Scientist: The target is the C-deglycosylation enzyme beta subunit from Burkholderiaceae.

Target sequence: MFDKYIICENSLRQHVENGETRRYSVGVRLPYYRALGLSMVEQIALTIDGEPVAREHMTLTVADGRFPVAELGSALDARWGFGEIARLEVDGTLPQTGGAHDVQIEQHLRISYLPFTLVGKDRKQLAVV

Starting minibinder: QQYPVFSLDNMTKETLKELAKLLKEHMKKHPSADIKDFIKDFAQYAAEYGGMSEKEFKDYVYNQ

The predicted pose of the binder on its target:
Amino acid sequence: MFDKYIICENSLRQHVENGETRRYSVGVRLPYYRALGLSMVEQIALTIDGEPVAREHMTLTVADGRFPVAELGSALDARWGFGEIARLEVDGTLPQTGGAHDVQIEQHLRISYLPFTLVGKDRKQLAVV
Amino acid sequence: QQYPVFSLDNMTKETLKELAKLLKEHMKKHPSADIKDFIKDFAQYAAEYGGMSEKEFKDYVYNQ
């Protein structure tokens, strides 16, 4: 149920710095029925147009702050709200196609009080807005 | 990685029985753990998309 809502429609953006596009971002939701601490988000894997994005190139922004994806495990005081749209930013450029991009995400939730890992997956075609 | 992996979008009756067993065993090992809200909410989710009624899932967790 939650998987088809992970990637937000109309949320793919390019960011211009010094007249050049050096980053892009997409809106993403937590595939869970309530808020979780960011430290429980064990993995976020993003694939753009068939190319996996390196973990160290991703930053997640929630209401509580902005965190490198590689450092979520240490974000002990930050939470991702139910239905909250986080911004997942990537250091890098999108292909200059003028069309839609294939956006694929996978999230692994290691919820500390549960004896299993939950996996959510989504895939959408998004044009830059 | 020691934990079983589950997808929220793949809740067959067999998968739900396995989940219920893990939850019951977890509560036995951790008597102070308070996971009743998860069980309540997840039972509703499982009944909507899974192969098991809400009452049946709770029975496997609490009474099996």

Colleague: Every structure and change in binding here is a computer prediction, not a measurement.

Scientist: What does L22R/F38R do to the binder? Its L22, in helix 1, grazes target P115 and F116, while F38, in helix 2, rests against target L114 and F116.

Colleague: Predicted affinity is much lower, and the variant has no reliable pose. Charged arginines probably suit this nonpolar patch poorly, though neither edit can be blamed alone.

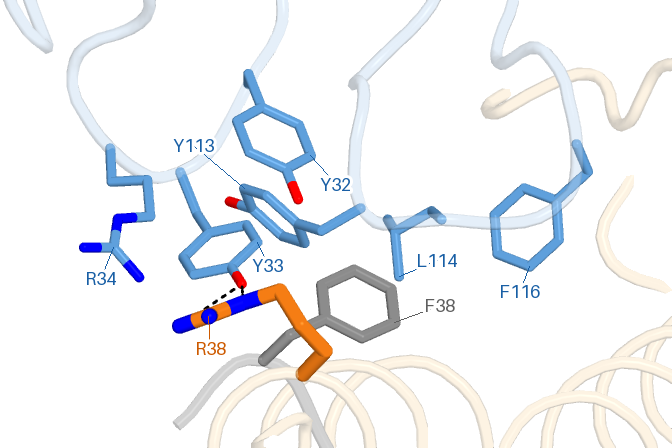
F38R is shown near target Y33, L114 and F116, with the old side chain gray, the new one orange and target residues blue. In every panel, a dashed line is a polar contact in that particular model; the text counts only contacts that most of the models share.

Scientist: And Y3W/D9W, both in loops? Y3 touches target R110, P115 and F116. D9 hydrogen-bonds to the backbone of target M1 and sits against the similarly charged target D3.

Colleague: Predicted binding is reduced. W3 keeps the same partners, and W9 lies against target D3 and V119 through K121. The M1 bond goes, as does binder H26's bond to target Y113, so the extra bulk may not repay the lost hydrogen bonds.

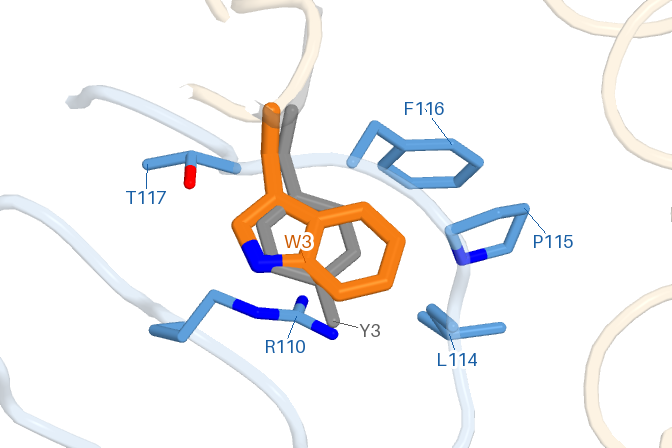
Y3W is shown with target R110, P115 and F116.

Scientist: What about F6L/D9P? F6, in the binder's strand, touches target F116 and forms backbone hydrogen bonds with target T117 and V119. D9 lies by target M1 and D3.

Colleague: This variant is predicted to bind far more weakly, and its placement is uncertain. Leucine removes an aromatic ring, while proline restricts the backbone just past the strand. Either could unsettle the pairing.

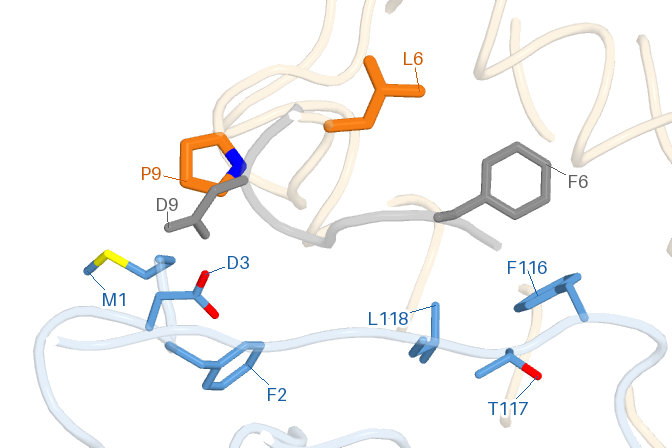
F6L/D9P is laid onto the baseline's pose near target M1, D3, F116 and T117.

Scientist: How does F6M/H26V fare? It replaces the same ring beside target F116, along with H26 in helix 1, which touches target P115 and bonds to the backbone of target Y113.

Colleague: Predicted binding is greatly reduced. M6 retains the strand pairing and F116 contact. V26 still meets P115, but its side chain cannot hydrogen-bond, and binder L23 loses F116. Backbone pairing alone seems insufficient.

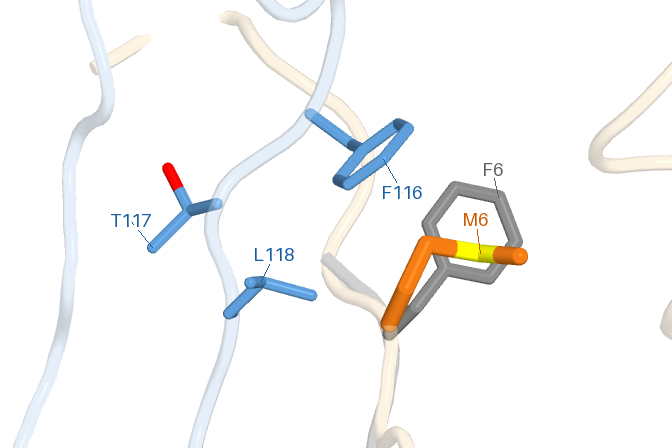
F6M is shown beside target F116, T117 and L118.

Scientist: Take D9Y/D41L. D9 contacts target M1 and D3, and D41, in helix 2, only brushes target Y33.

Colleague: Predicted affinity is far lower. Two acids give way to more hydrophobic residues, but without a dependable pose there are no contacts to explain the loss.

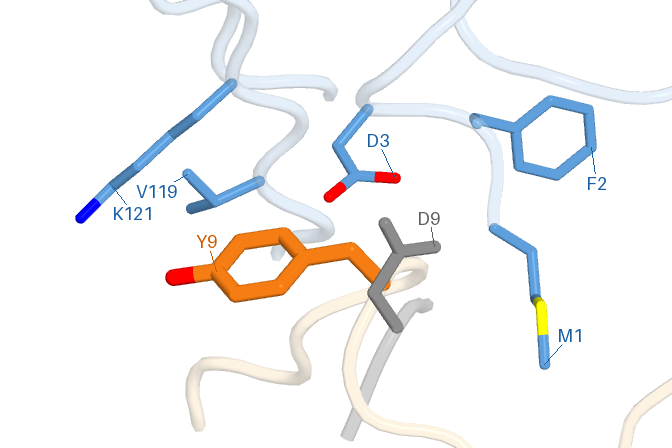
D9Y is shown among target M1, D3, V119 and K121.

Scientist: What happens with Y3R/H26R? Y3 lies on target R110, P115 and F116, and H26 meets target P115 and the Y113 backbone.

Colleague: Predicted affinity is much higher, and this becomes the baseline. R3 hydrogen-bonds to target T117 and the backbone of target L114 and F116. R26 bonds to the backbone of target S112 and Y113 and keeps P115. Arginine's reach and multiple donors probably suit this loop's carbonyls, despite R3 sitting near the positive target R110. Binder L8 also gains a backbone bond to target V119, and binder D9 trades target M1 and D3 for K121. The two edits' shares cannot be separated.

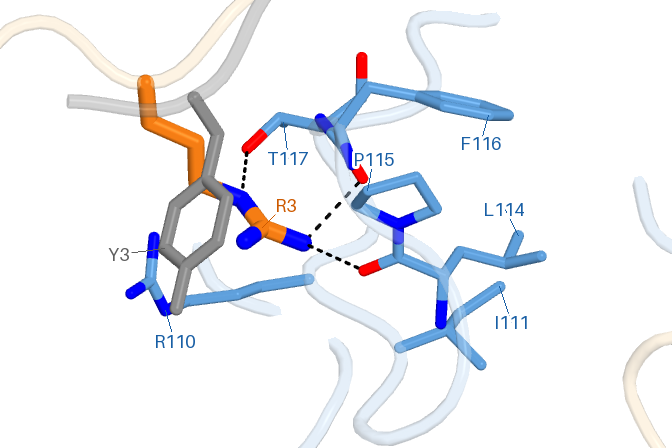
Y3R is shown with target R110, L114, F116 and T117.

Scientist: From that baseline, what does L8N/R26L do? Loop residue L8 touches target F2, D3 and L118 and pairs with V119, while R26 bonds to target S112 and Y113.

Colleague: The variant is predicted to bind much more weakly, with no trustworthy pose. It plausibly mismatches both sites, putting a polar amide among largely nonpolar neighbours and a hydrocarbon where hydrogen bonds were made.

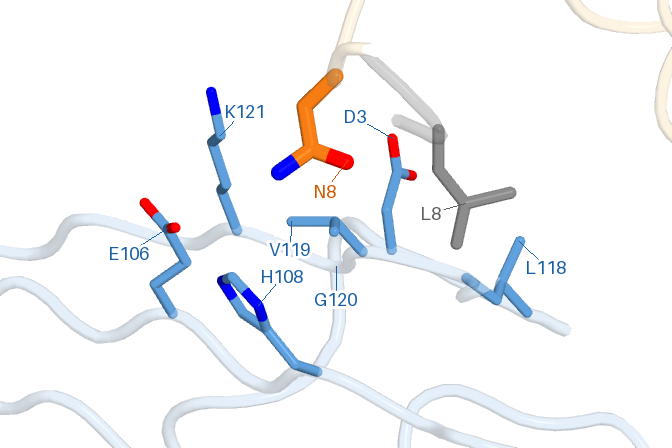
L8N is laid onto the baseline's pose near target D3, L118 and V119.

Scientist: And P4L/I35Y? P4, just before the strand, makes a backbone bond with target T117. I35, in helix 2, skims target Y113.

Colleague: Predicted binding is sharply reduced. L4 keeps the bond and Y35 remains marginal, but binder L8 loses target F2, D3 and L118. Proline's rigidity may help position that whole segment.

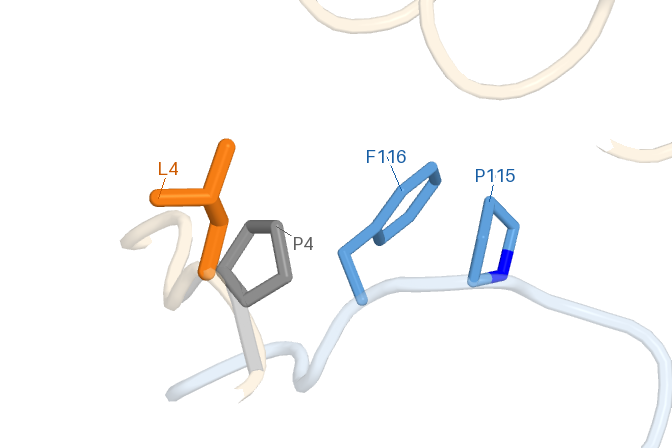
P4L is shown next to target P115 and F116.

Scientist: What about D34R/F38Q in helix 2? In the baseline, binder D34 forms a salt bridge with target R34 and touches Y113. F38 sits against target Y32, L114 and F116, and its backbone bonds to target Y33.

Colleague: Much lower predicted affinity results. The binder's new arginine keeps Y113 but loses the bridge, although binder D41 picks one up with target R34. Q38 bonds to Y32 and touches Y113 and L114, leaving F116. Charge reversal and lost aromatic packing are both plausible costs.

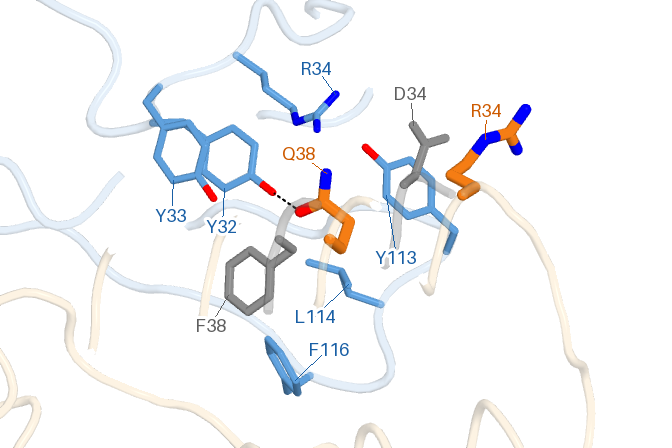
D34R/F38Q is shown with target Y32, R34, Y113, L114 and F116.

Scientist: How about L22V/F38L? Both original residues touch target F116, and F38 also reaches target Y32 and L114.

Colleague: Predicted binding is greatly reduced, and the binder cannot be placed with confidence. Both replacements are nonpolar but smaller, suggesting that size and shape matter here as well as hydrophobicity.

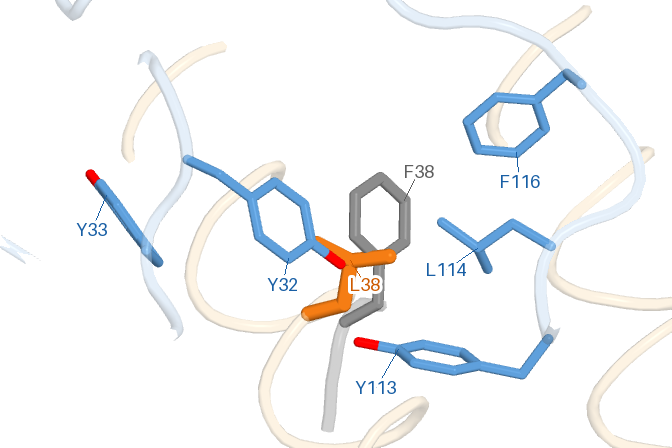
F38L is shown among target Y32, L114 and F116.

Scientist: What does D37A/D41L do? Both helix 2 aspartates lie against target Y33, and D37 hydrogen-bonds to it.

Colleague: Predicted binding is essentially unchanged, so the baseline stays. A37 hardly reaches Y33, while L41 maintains contact. The hydrogen bond may be worth little, or leucine may compensate for it.

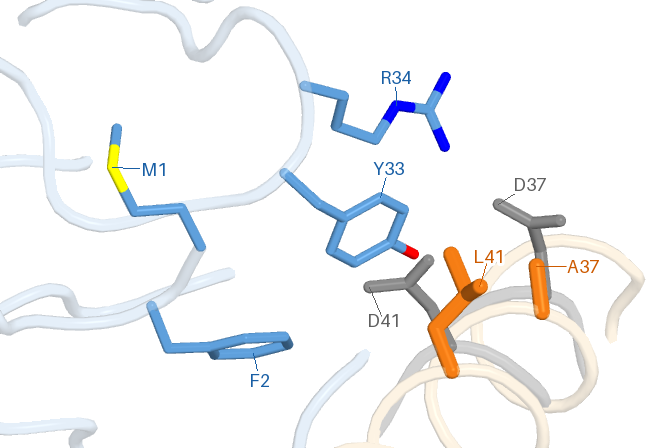
D37A/D41L is shown near target M1, Y33 and R34.

Scientist: And P4Y/L23S? P4 pairs with target T117, and L23, in helix 1, leans on target P115 and F116.

Colleague: That variant is predicted to bind more weakly. Y4 preserves the backbone bond, but S23 only grazes F116, and binder L8 again loses target F2, D3 and L118. Thinner cover over F116 or a shifted L8 could be responsible.

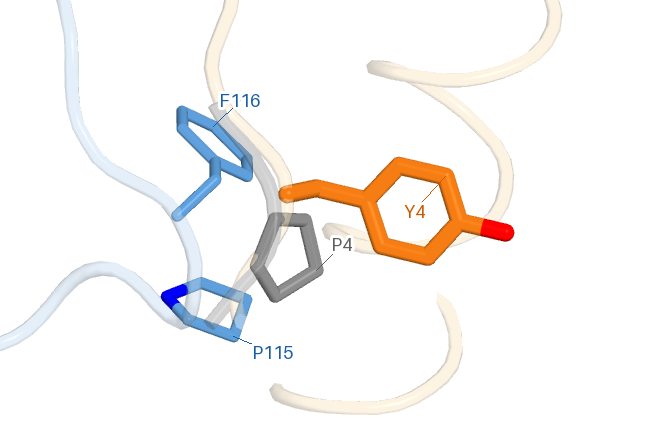
P4Y is shown beside target P115 and F116.

Scientist: Consider L22M/Y45Q. L22 touches target F116. Y45, in helix 2, touches target M1 and F2 and hydrogen-bonds to target D3.

Colleague: Predicted affinity is about the same, and neither edit is kept. M22 still meets F116, while Q45 retains only F2. Binder F6 takes over target L118 from L8. Methionine seems an adequate stand-in, and glutamine may preserve enough of tyrosine's contact.

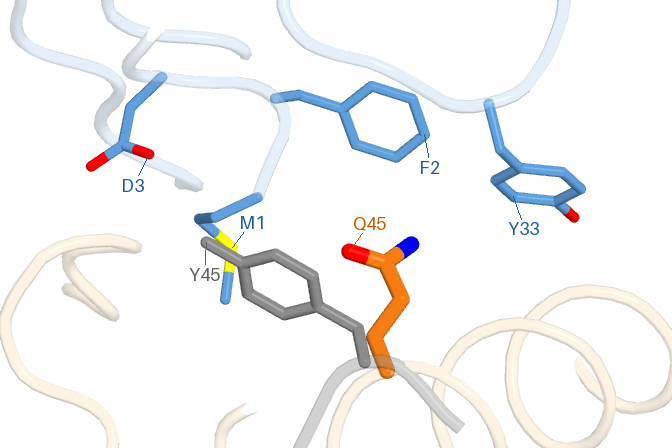
Y45Q is shown with target M1, F2 and D3.

Scientist: What of L19W/D34R? L19, in helix 1, touches target F116, and binder D34 has its salt bridge to target R34.

Colleague: Predicted affinity is far lower. W19 reaches both F116 and L118 on the target, while binder L8 loses F2 and L118. The new arginine touches target Y113 but makes no bridge. Tryptophan may crowd L8, and the reversed charge may repel target R34.

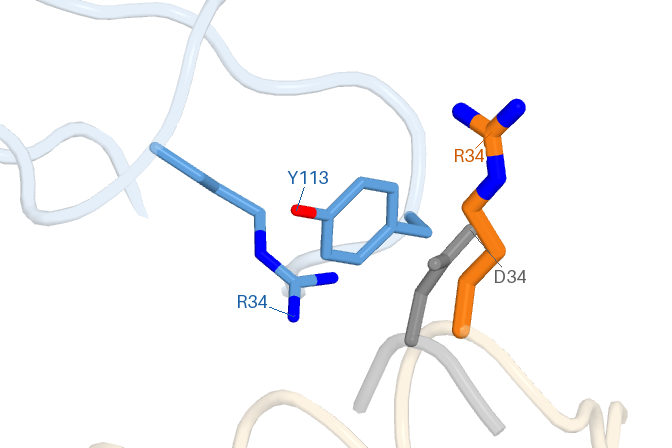
Binder edit D34R is shown with target R34 and Y113.

Scientist: How does R3M/D9N compare? R3 hydrogen-bonds to target L114, F116 and T117, and D9 now forms a salt bridge with target K121.

Colleague: It is predicted to bind much more weakly. M3 lies on target R110, P115 and F116 without those bonds, and binder R26 loses its bond to target S112. N9 exchanges the bridge for hydrogen bonds to target D3 and the K121 backbone. Arginine's bonds may outweigh its repulsion from R110, though the second edit clouds that reading.

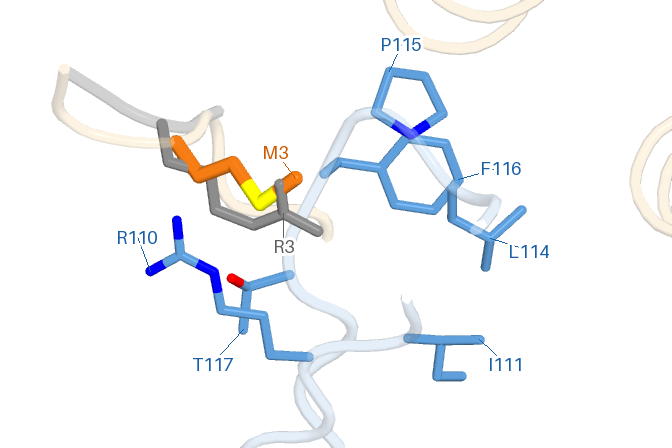
R3M is shown among target R110, L114, F116 and T117.

Scientist: And P4Y/S32I? P4 has its backbone bond to target T117, while loop residue S32 scarcely meets target Y113.

Colleague: Predicted binding is reduced. Y4 keeps the bond and now touches target F116, but binder F6 loses F116, and L8 loses target D3 and L118. I32 stays peripheral. The added ring may simply displace existing packing.

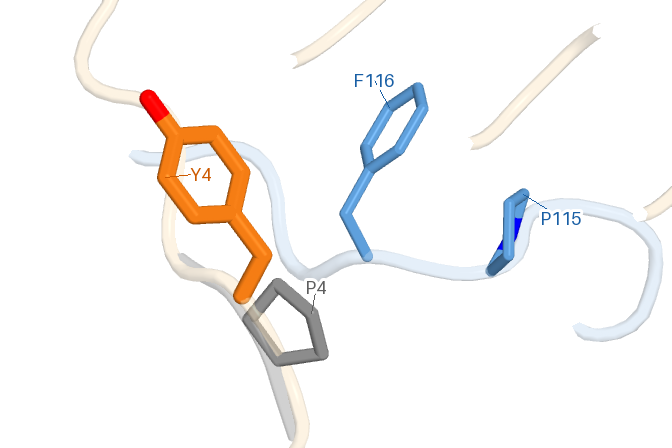
P4Y is shown near target P115 and F116.

Scientist: What happens with F6I/D9Y? F6 rests on target F116 from the paired strand, and D9 bridges to target K121.

Colleague: Predicted affinity is much lower. I6 keeps the pairing and touches target F116 and L118, while Y9 meets target D3 and K121 without a bridge. Binder L8 loses target F2 and D3, and the bridge to target R34 passes from binder D34 to D41. Branched isoleucine may fit less well than a flat ring, but its effect is not isolated.

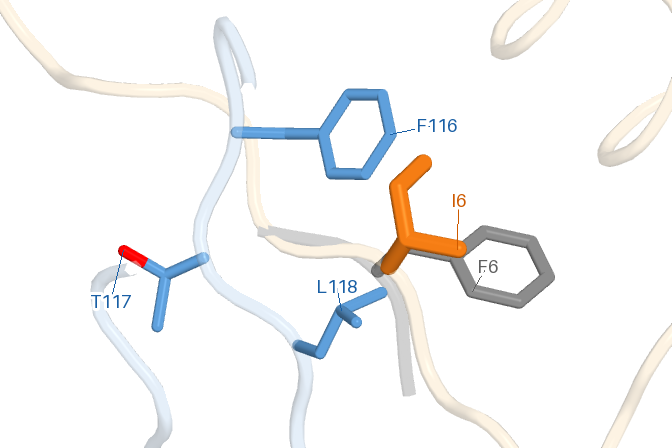
F6I is shown with target F116, T117 and L118.

Scientist: How about D34P/Y45I? Binder D34 meets target R34 and Y113, and Y45 meets target M1, F2 and D3.

Colleague: Weaker binding is predicted. P34 keeps Y113 but cannot form the salt bridge, and I45 makes no lasting contact. Helix 2 probably loses some grip at both positions.

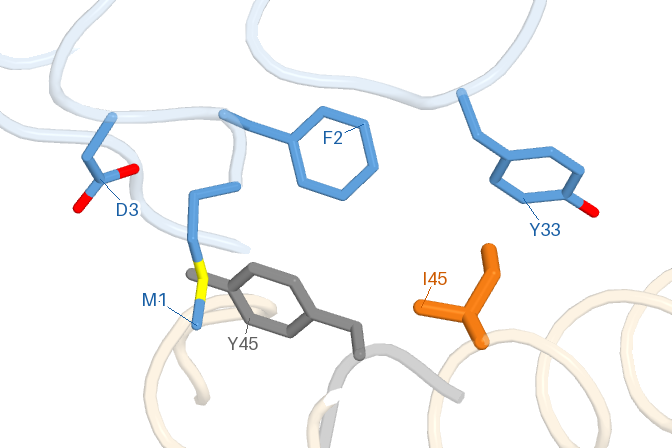
Y45I is shown near target M1, F2 and D3.

Scientist: What does D41H/Y49K do in helix 2? D41 touches target Y33, while Y49 has no persistent target contact in the baseline.

Colleague: Predicted binding is improved, making this the new baseline. H41 touches target M1 as well as Y33, and K49 makes no stable contact. Binder F38 gains target L118 as L8 loses it, and D9 loses its bridge to target K121. Histidine's ring may fill the space between M1 and Y33, though K49 could contribute indirectly.

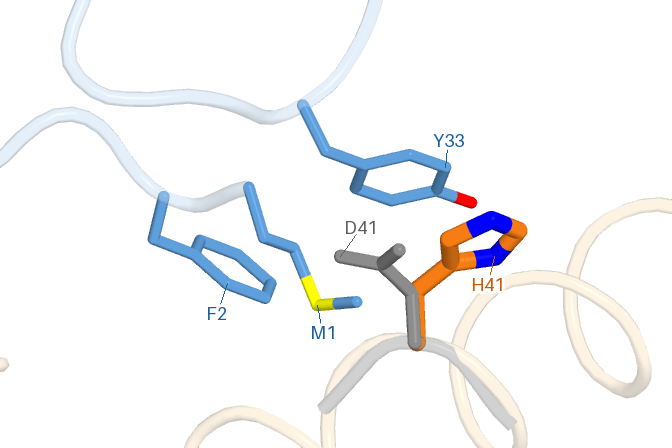
D41H is shown with target M1, F2 and Y33.

Scientist: Which design is best overall?

Colleague: The one carrying Y3R/H26R/D41H/Y49K. It is predicted to bind far more tightly than the starting design, with a confidently modelled interface.

Final sequence: QQRPVFSLDNMTKETLKELAKLLKERMKKHPSADIKDFIKHFAQYAAEKGGMSEKEFKDYVYNQ

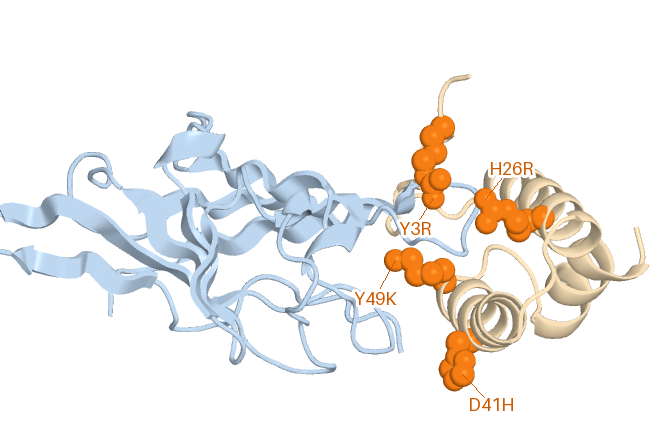
The whole final complex is shown with the target pale blue, the binder pale orange and the side chains that differ from the start as orange spheres.

Scientist: So what does this target want from a binder?

Colleague: The predictions favor nonpolar cover around target F116, combined with hydrogen bonds to the neighbouring backbone. Binder F6, L19, L22, L23 and F38 supply the cover, with phenylalanine apparently preferred at 6 and 38 and methionine tolerated at 22. Long donors, R3 and R26, reach the target loop's backbone between I111 and F116. Binder P4, F6 and L8 pair with the backbone of target T117 and V119, and L8 adds nonpolar contact with target F2.

Along helix 2, they favor an acid at 34 facing target R34, histidine at 41 against target M1 and Y33 (seen only alongside K49), and a side chain at 45 that reaches target F2. Binder position 37 looks more forgiving.

They disfavor shrinking the residues around target F116 or making them polar, replacing binder P4, removing either arginine, and reversing the charge at binder 34. Extra aromatic bulk brings no predicted gain in these variants. Because every variant pairs two edits, each single-position preference remains an inference.